The target is a bacterial protein annotated as a transcriptional regulator with an AbiEi antitoxin N-terminal domain, and the sequence here may cover only one domain. Its binding site spans several helices and the neighbouring strands and loops.

Target sequence: MNFTASSILPENLGLISYEEKNYSVNISAPERAFLECLHLAPEKLDLVECYQVMEALTTLRPKLLQSLLEQCGSIKVTRLFLYMADKAGHDWYKHLDQSKFDIGKGSRTITQGGVYVPEFQIIVPVELVTL

Starting minibinder, 86 residues: DEEKRRRLVAILERAKEFVPDRDAELSEEQARDLSRFLDREAREFLRDGRYTKSDVIQILLSVAASIGRVGDAAAATLRLYRRLSN

Modelled complex:
Amino acid sequence: MNFTASSILPENLGLISYEEKNYSVNISAPERAFLECLHLAPEKLDLVECYQVMEALTTLRPKLLQSLLEQCGSIKVTRLFLYMADKAGHDWYKHLDQSKFDIGKGSRTITQGGVYVPEFQIIVPVELVTL
Amino acid sequence: DEEKRRRLVAILERAKEFVPDRDAELSEEQARDLSRFLDREAREFLRDGRYTKSDVIQILLSVAASIGRVGDAAAATLRLYRRLSN
């Protein structure tokens, strides 16, 4: 069983391994951890709050993000990540090769009664769009 | 950075004390206790002077994800971010 339990990400990618004398632990790197946040949204985490966390993530590693997103099994998470990263305007975002990501087809309703964002074909809360 | 990794693991181990089982929902009191712990640790990192607000948010996010409580810890992380912003 995977203790960082994400059905959308590879078991071994984006983990920091630490070994002590008789103990070992895997720690989710921030890149992986943020994708796990988006996996829980919107049901368990508010999308505006997720975006505000994204705004703070100024130093994520583009090579690791590339690998995680290329292997991400959730179209929702991938589109939300790209939308939020583009909106935040971080330098690392510019280094991602988006042609390698599976963004699926058609629009995706993330939030009922939201606003359509054409560039990423998602429907999200107006509060997120107006930020 | 081996010192950063040691601190991260130490925080993770202590954070587990606030989470009885990773699959059990936290009570409101347990979630508040976890949040207060994470807030205190974040302040310690900032006091060190070697870490930016972004570094600290990344550390907290990693700990929260590693204990399976990203949802519970996201609010604490956001409140910390807001307090540390102008």
């Amino acid at each position: 069983m995977n203790f960082t339990a994400s059905s959308i990400l590879p078991e071994n990618l984006g983990l920091i391994s630490y070994e002590e004398k008789n103990y070992s632990v895997n720690i989710s790197a921030p890149e992986r951890a943020f994708l796990e946040c988006l996996h829980l949204a919107p049901e368990k985490l508010d999308l505006v709050e997720c975006y505000q966390v994204m705004e703070a993530l100024t130093t994520l590693r583009p090579k690791l993000l590339q690998s995680l997103l290329e292997q991400c099994g959730s179209i929702k998470v991938t589109r939300l990540f790209l939308y939020m990263a583009d909106k935040a305007g971080h330098d690392w975002y510019k280094h991602l090769d988006q042609s390698k990501f599976d963004i699926g087809k058609g629009s995706r309703t993330i939030t009922q009664g939201g606003v359509y964002v054409p560039e990423f074909q998602i429907i999200v809360p107006v509060e997120l769009v107006t930020l | 950075d081996e010192e950063k990794r040691r601190r991260l693991v130490a925080i993770l181990e202590r954070a587990k004390e606030f989470v009885p089982d990773r699959d059990a929902e936290l009570s409101e009191e347990q979630a508040r206790d976890l949040s207060r712990f994470l807030d205190r640790e974040a302040r310690e990192f900032l006091r060190d002077g070697r870490y930016t607000k972004s570094d600290v948010i990344q550390i907290l996010l990693s700990v929260a994800a590693s204990i399976g409580r990203v949802g519970d810890a996201a609010a604490a992380t956001l409140r910390l971010y807001r307090r540390l912003s102008n």

At the outset, binder helix 1 lies against target Y18, V25 and I27. Helix 3 covers target A33, F34 and L57 and hydrogen-bonds to the backbone nearby, while helix 4 reaches target C37, L40, L45, E49 and Q52. All structures and outcomes here are computed, and none has been checked by experiment.

Each mutant is made from, and compared with, the working design, meaning the best one so far. Swaps always name binder residues.

Q: What does E13->K + D55->E do? E13 only grazes target Y23, and D55 only grazes target T59.

A: Predicted binding is about the same, so the starting design stays. K13 forms a salt bridge with target E20 and rests against Y23, while E55 has no stable partner. A new charge pair need not bring a net gain.

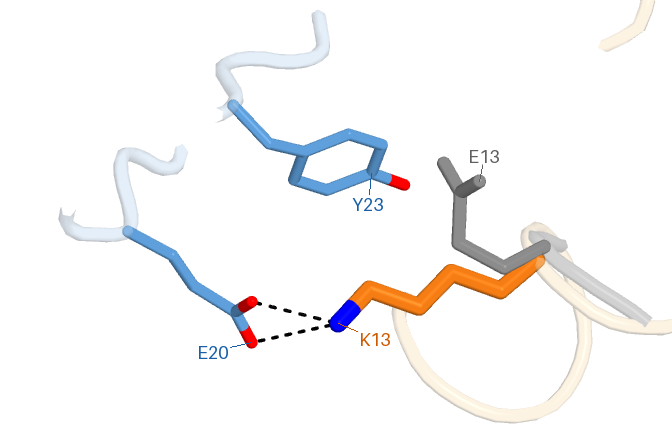
E13->K beside target E20 and Y23, with the old side chain gray, the new one orange and target residues blue. In every panel, a dashed line is a polar contact in that particular model; the text counts only contacts that most of the models share.

Q: V9 sits against target Y18 and V25, and A75 has no lasting contact. How does V9->A + A75->F fare?

A: The modelled interface improves, and both swaps are kept. A9 still touches target Y18, F75 meets target L45, E49 and V53, and binder R79 gains a salt bridge to E49. The added surface on helix 4 is a plausible cause, though neither swap is tested alone.

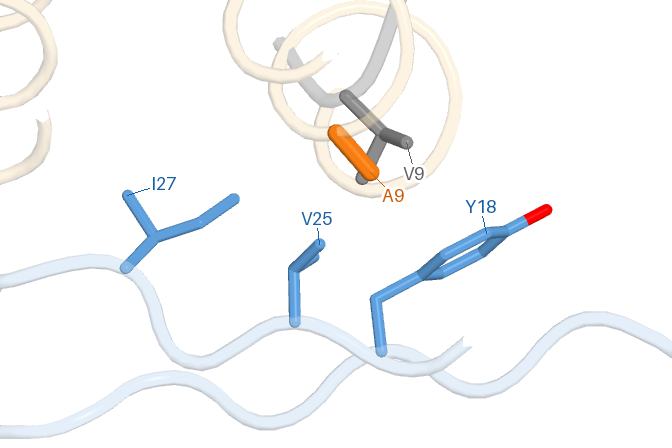
V9->A with target Y18, V25 and I27.

Q: What follows from V70->L, where the helix 4 valine touches target C37 and L45?

A: Predicted affinity rises, and L70 joins the working design. It lies against target E36, C37 and L40. This swap comes alone and so earns the credit, probably because the longer hydrophobic side chain fills the patch more fully.

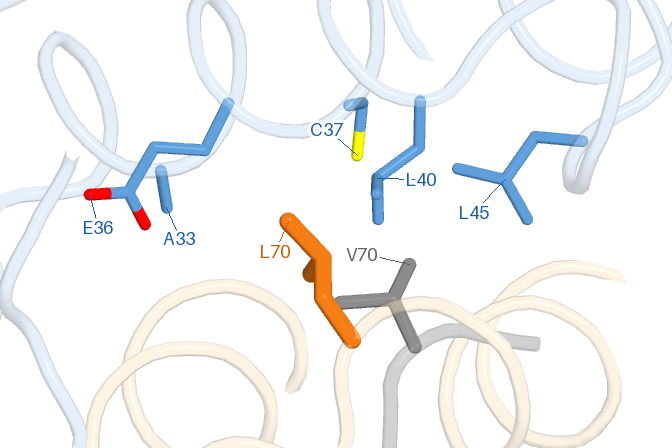
V70->L among target A33, E36, C37, L40 and L45.

Q: In helix 1, L8 leans on target I27. Does L8->M matter?

A: It is predicted to be harmless but no real help, and L8 stays. Methionine touches the same residue, suggesting that either nonpolar side chain serves.

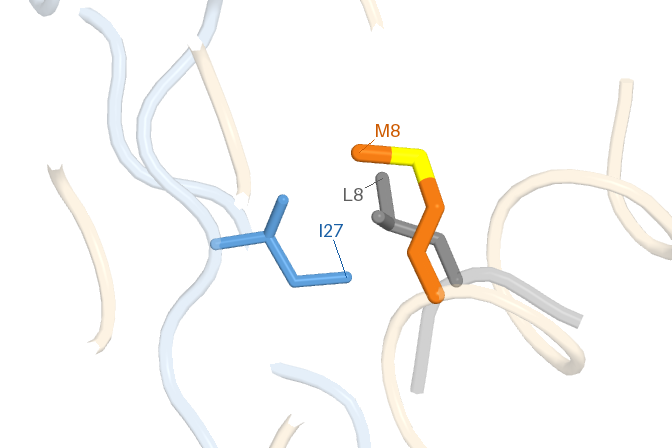
L8->M next to target I27.

Q: What about E13->D + L61->I + S62->D? E13 touches target Y23. In helix 3, L61 contacts target P30, A33, F34 and L57, and S62 hydrogen-bonds to the backbone of target S28.

A: The predicted effect is strongly negative, and the mutant is dropped. The binder cannot be placed reliably, so its contacts are unknown. Isoleucine may fit the leucine's space poorly, or aspartate may bury a charge, but the swaps cannot be separated.

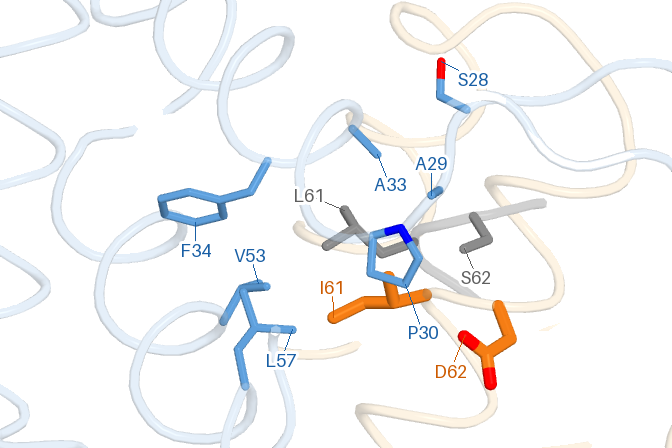
L61->I + S62->D near target S28, P30, A33, F34 and L57.

Q: A42 in helix 2 has no stable target contact, and G71 in helix 4 just brushes target L40 and L45. What comes of A42->G + G71->D?

A: The pair is predicted to boost binding and is carried forward. G42 has no partner either, and D71 only brushes target L45. Elsewhere, binder R5 reaches target I16, and binder R82 moves its hydrogen bond to the backbone of target Q52. These small changes do not clearly explain the gain.

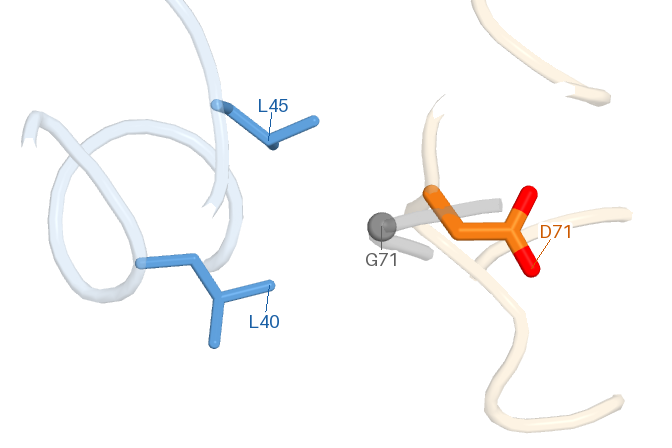
G71->D beside target L40 and L45.

Q: How does E13->Q + L46->Y + A74->L compare? E13 rests on target Y23, while L46 and A74 currently make no steady contact.

A: Predicted affinity rises, and all three enter the working design. Q13 touches target Y23 and V25, Y46 remains without a partner, and L74 reaches target L45, E49 and V53 as binder F75 loses contact with C37 and L45. Leucine may cover this patch better from position 74, though its share is not isolated.

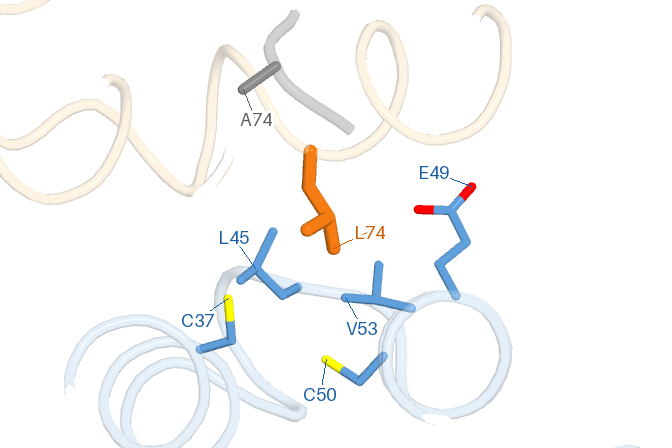
A74->L among target C37, L45, E49, C50 and V53.

Q: D1 and D21 lie in loops and R32 in helix 2, none in steady contact with the target. What does D1->S + D21->N + R32->E change?

A: The predicted effect is neutral, and the swaps are not kept. The new residues find no partners either, so these charge changes probably lie too far from the target to matter.

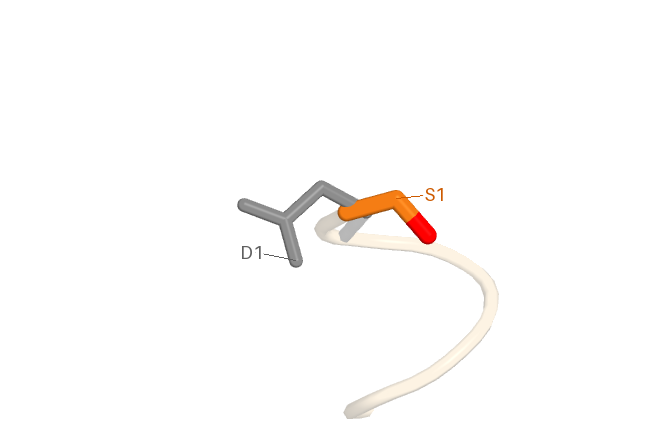
D1->S, with no target residue near enough to draw.

Q: What happens with L12->I + L70->K? L12 lies on target V25 and I27, and L70 on target E36, C37 and L40.

A: The modelled interface deteriorates, so both leucines stay. I12 keeps the same partners, but K70 makes no lasting contact, even with the acidic target E36. Lost hydrophobic packing at position 70 is the likelier cause.

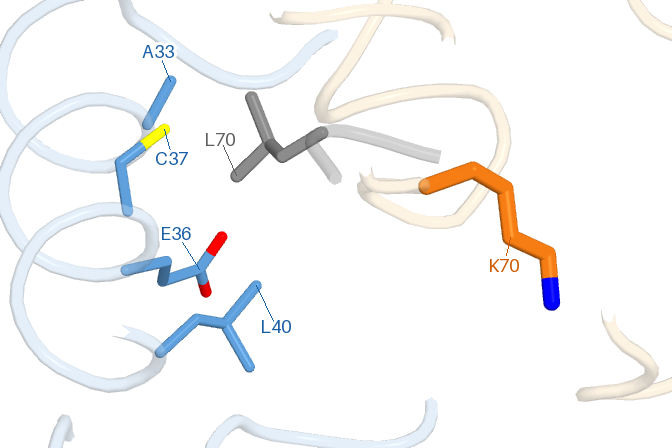
L70->K near target A33, E36, C37 and L40.

Q: L12 touches target V25 and I27, S62 bonds to the target S28 backbone, and L74 meets target L45, E49 and V53. Where does L12->F + S62->N + L74->I lead?

A: It is predicted to diminish binding sharply and is set aside. F12 and I74 retain their partners, whereas N62 rests on target P30 without the backbone bond. That loss may matter most, although altered shapes at 12 and 74 could contribute.

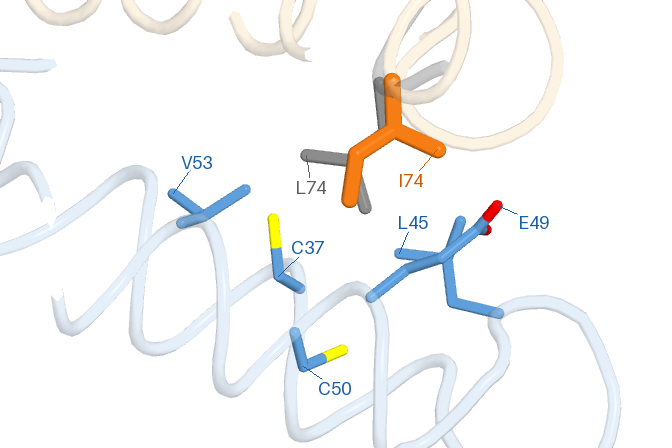
L74->I with target C37, L45, E49, C50 and V53.

Q: What is the effect of Q13->F + L70->Y + F75->H? Q13 touches target Y23 and V25, L70 touches target E36, C37 and L40, and F75 now only skims target E49.

A: Predicted affinity falls steeply, and the working design stands. Y70 keeps the leucine's partners and adds hydrogen bonds to target E36 and the A33 backbone, H75 bonds to target E49, and F13 touches only target Y23. The contacts do not explain so large a drop. Perhaps the new bonds fail to repay the cost of removing polar groups from water.

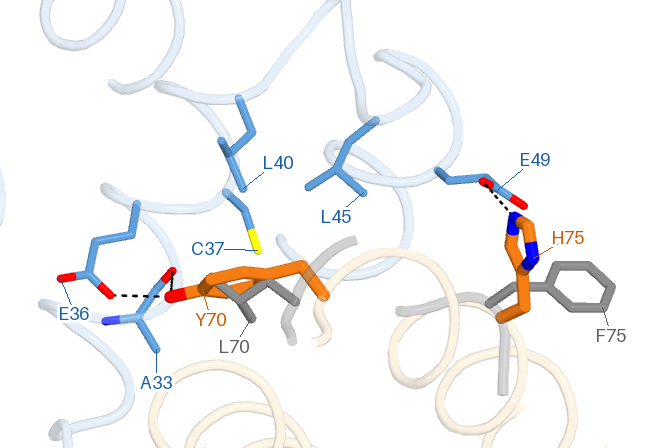
L70->Y + F75->H among target A33, E36, C37, L40, L45 and E49.

Q: D1 has no target partner, and R5 in helix 1 lies against target Y18. How does D1->S + R5->V do?

A: Modelled binding hardly moves, and neither swap is adopted. V5 also touches target Y18, which suggests that this contact does not need arginine's charge.

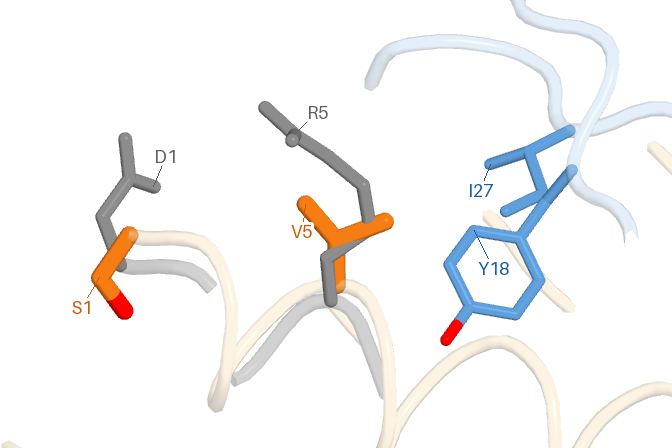
D1->S + R5->V, with target Y18 and I27.

Q: What results from L74->A + L78->I? L74 contacts target L45, E49 and V53, and L78, a turn along helix 4, contacts target E49, Q52 and V53.

A: The pair is predicted to be harmful and is discarded. A74 loses steady contact, I78 keeps only target V53, and binder I57 loses target V53 and A56. Together with the earlier gain when L74 arrived, this suggests that leucine's reach matters here.

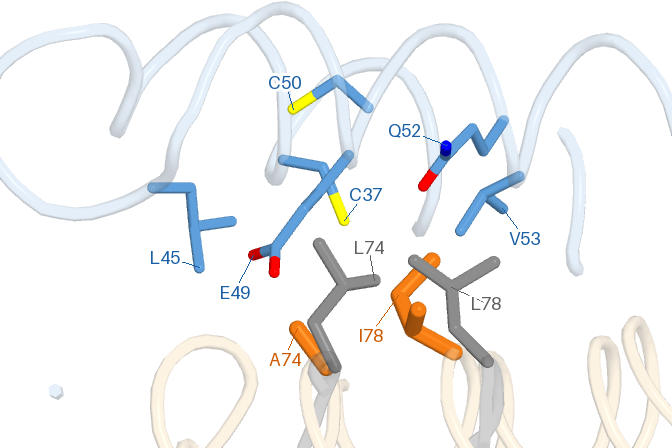
L74->A + L78->I near target L45, E49, Q52 and V53.

Q: L12 sits on target V25 and I27, and A65 in helix 3 faces target A33. What does L12->Y + A65->V bring?

A: The predicted effect is negative, so nothing is carried forward. Y12 keeps its partners and V65 adds target E36, but binder L70 loses E36, binder R5 loses Y18 and binder I57 loses V53. Extra bulk at either position may nudge neighbours out of place.

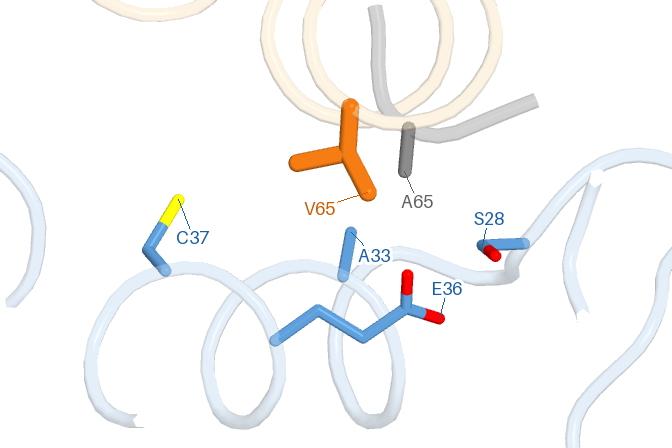
A65->V beside target S28, A33, E36 and C37.

Q: How does L61->D fare, given that L61 now contacts target A33, F34, V53 and L57?

A: Predicted affinity falls a long way, and L61 stays. No trustworthy bound arrangement emerges. This single swap accounts for the loss, most likely because a short, charged side chain cannot satisfy a hydrophobic pocket.

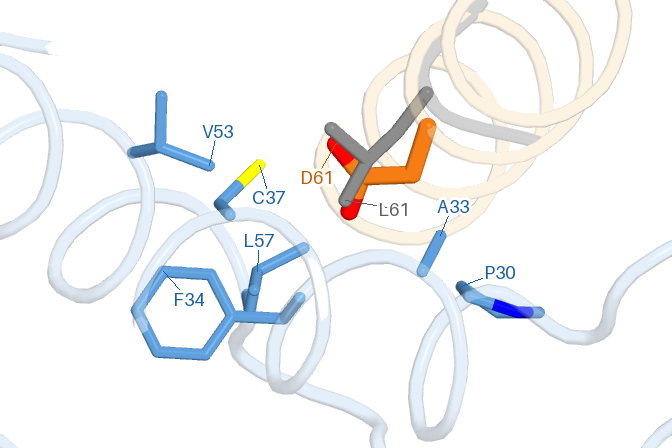
L61->D overlaid on the working design's pose, with target P30, A33, F34, C37, V53 and L57.

Q: K16 in helix 1 lightly touches target S24 and V25, and S62 bonds to the target S28 backbone. What does K16->F + S62->V do?

A: The modelled interface deteriorates greatly, and the mutant is rejected. F16 meets target Y18, V25 and I27, and V62 trades the hydrogen bond for contact with target A29 and P30. The binder shifts, pulling its R5 and R6 off target Y18 and its L8 off I27. Either swap could be responsible, though every mutant that replaces S62 fares far worse.

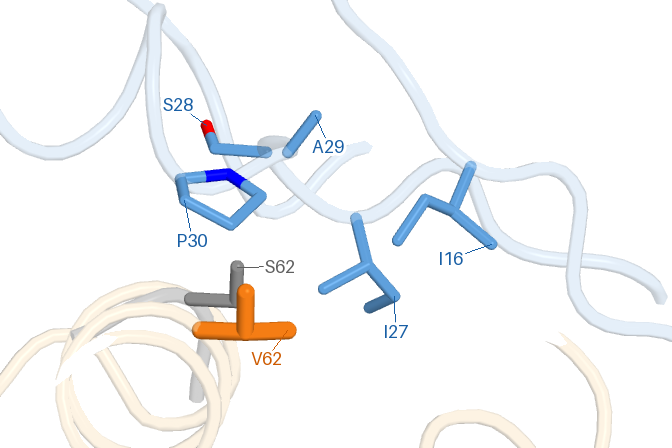
S62->V near target I16, I27, S28, A29 and P30.

The best design overall carries V9->A + E13->Q + A42->G + L46->Y + V70->L + G71->D + A74->L + A75->F. Its interface is modelled with confidence, and its predicted binding is far better than that of the starting design.

Final sequence: DEEKRRRLAAILQRAKEFVPDRDAELSEEQARDLSRFLDREGREFYRDGRYTKSDVIQILLSVAASIGRLDDALFATLRLYRRLSN

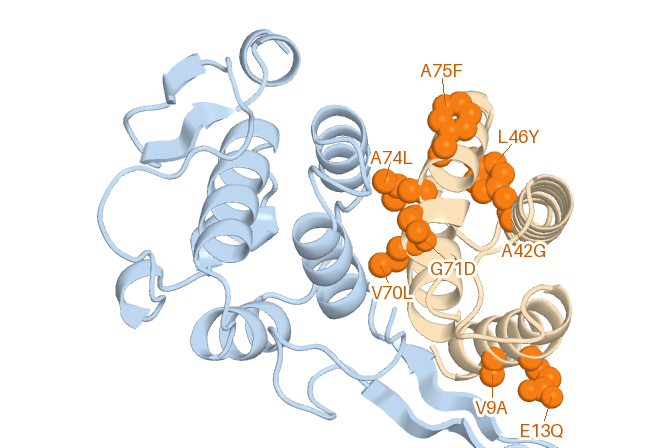
The whole final complex, with the target pale blue, the binder pale orange and side chains that differ from the start as orange spheres.

Against this target, the predictions favor a hydrophobic core of leucines on binder helices 3 and 4. L61 fills the pocket of target A33, F34, V53 and L57, L70 covers target C37 and L40, and L74 and L78 span target L45, E49, Q52 and V53. Single swaps support positions 61 and 70, while the case for 74 and 78 rests on combined swaps.

Beside this core, the favored design keeps serines at 54, 62 and 66 bonded to the target backbone, though only S62 is varied, and never alone. Helix 1 lays nonpolar surface on target Y18, V25 and I27, and tolerates valine at 5 and methionine at 8.

The predictions argue against charge at 61 and, less directly, against lysine or tyrosine at 70, replacing S62, shortening 74, or enlarging 12 and 65 together. They favor a well-fitting side chain over one that merely adds a salt bridge or hydrogen bond.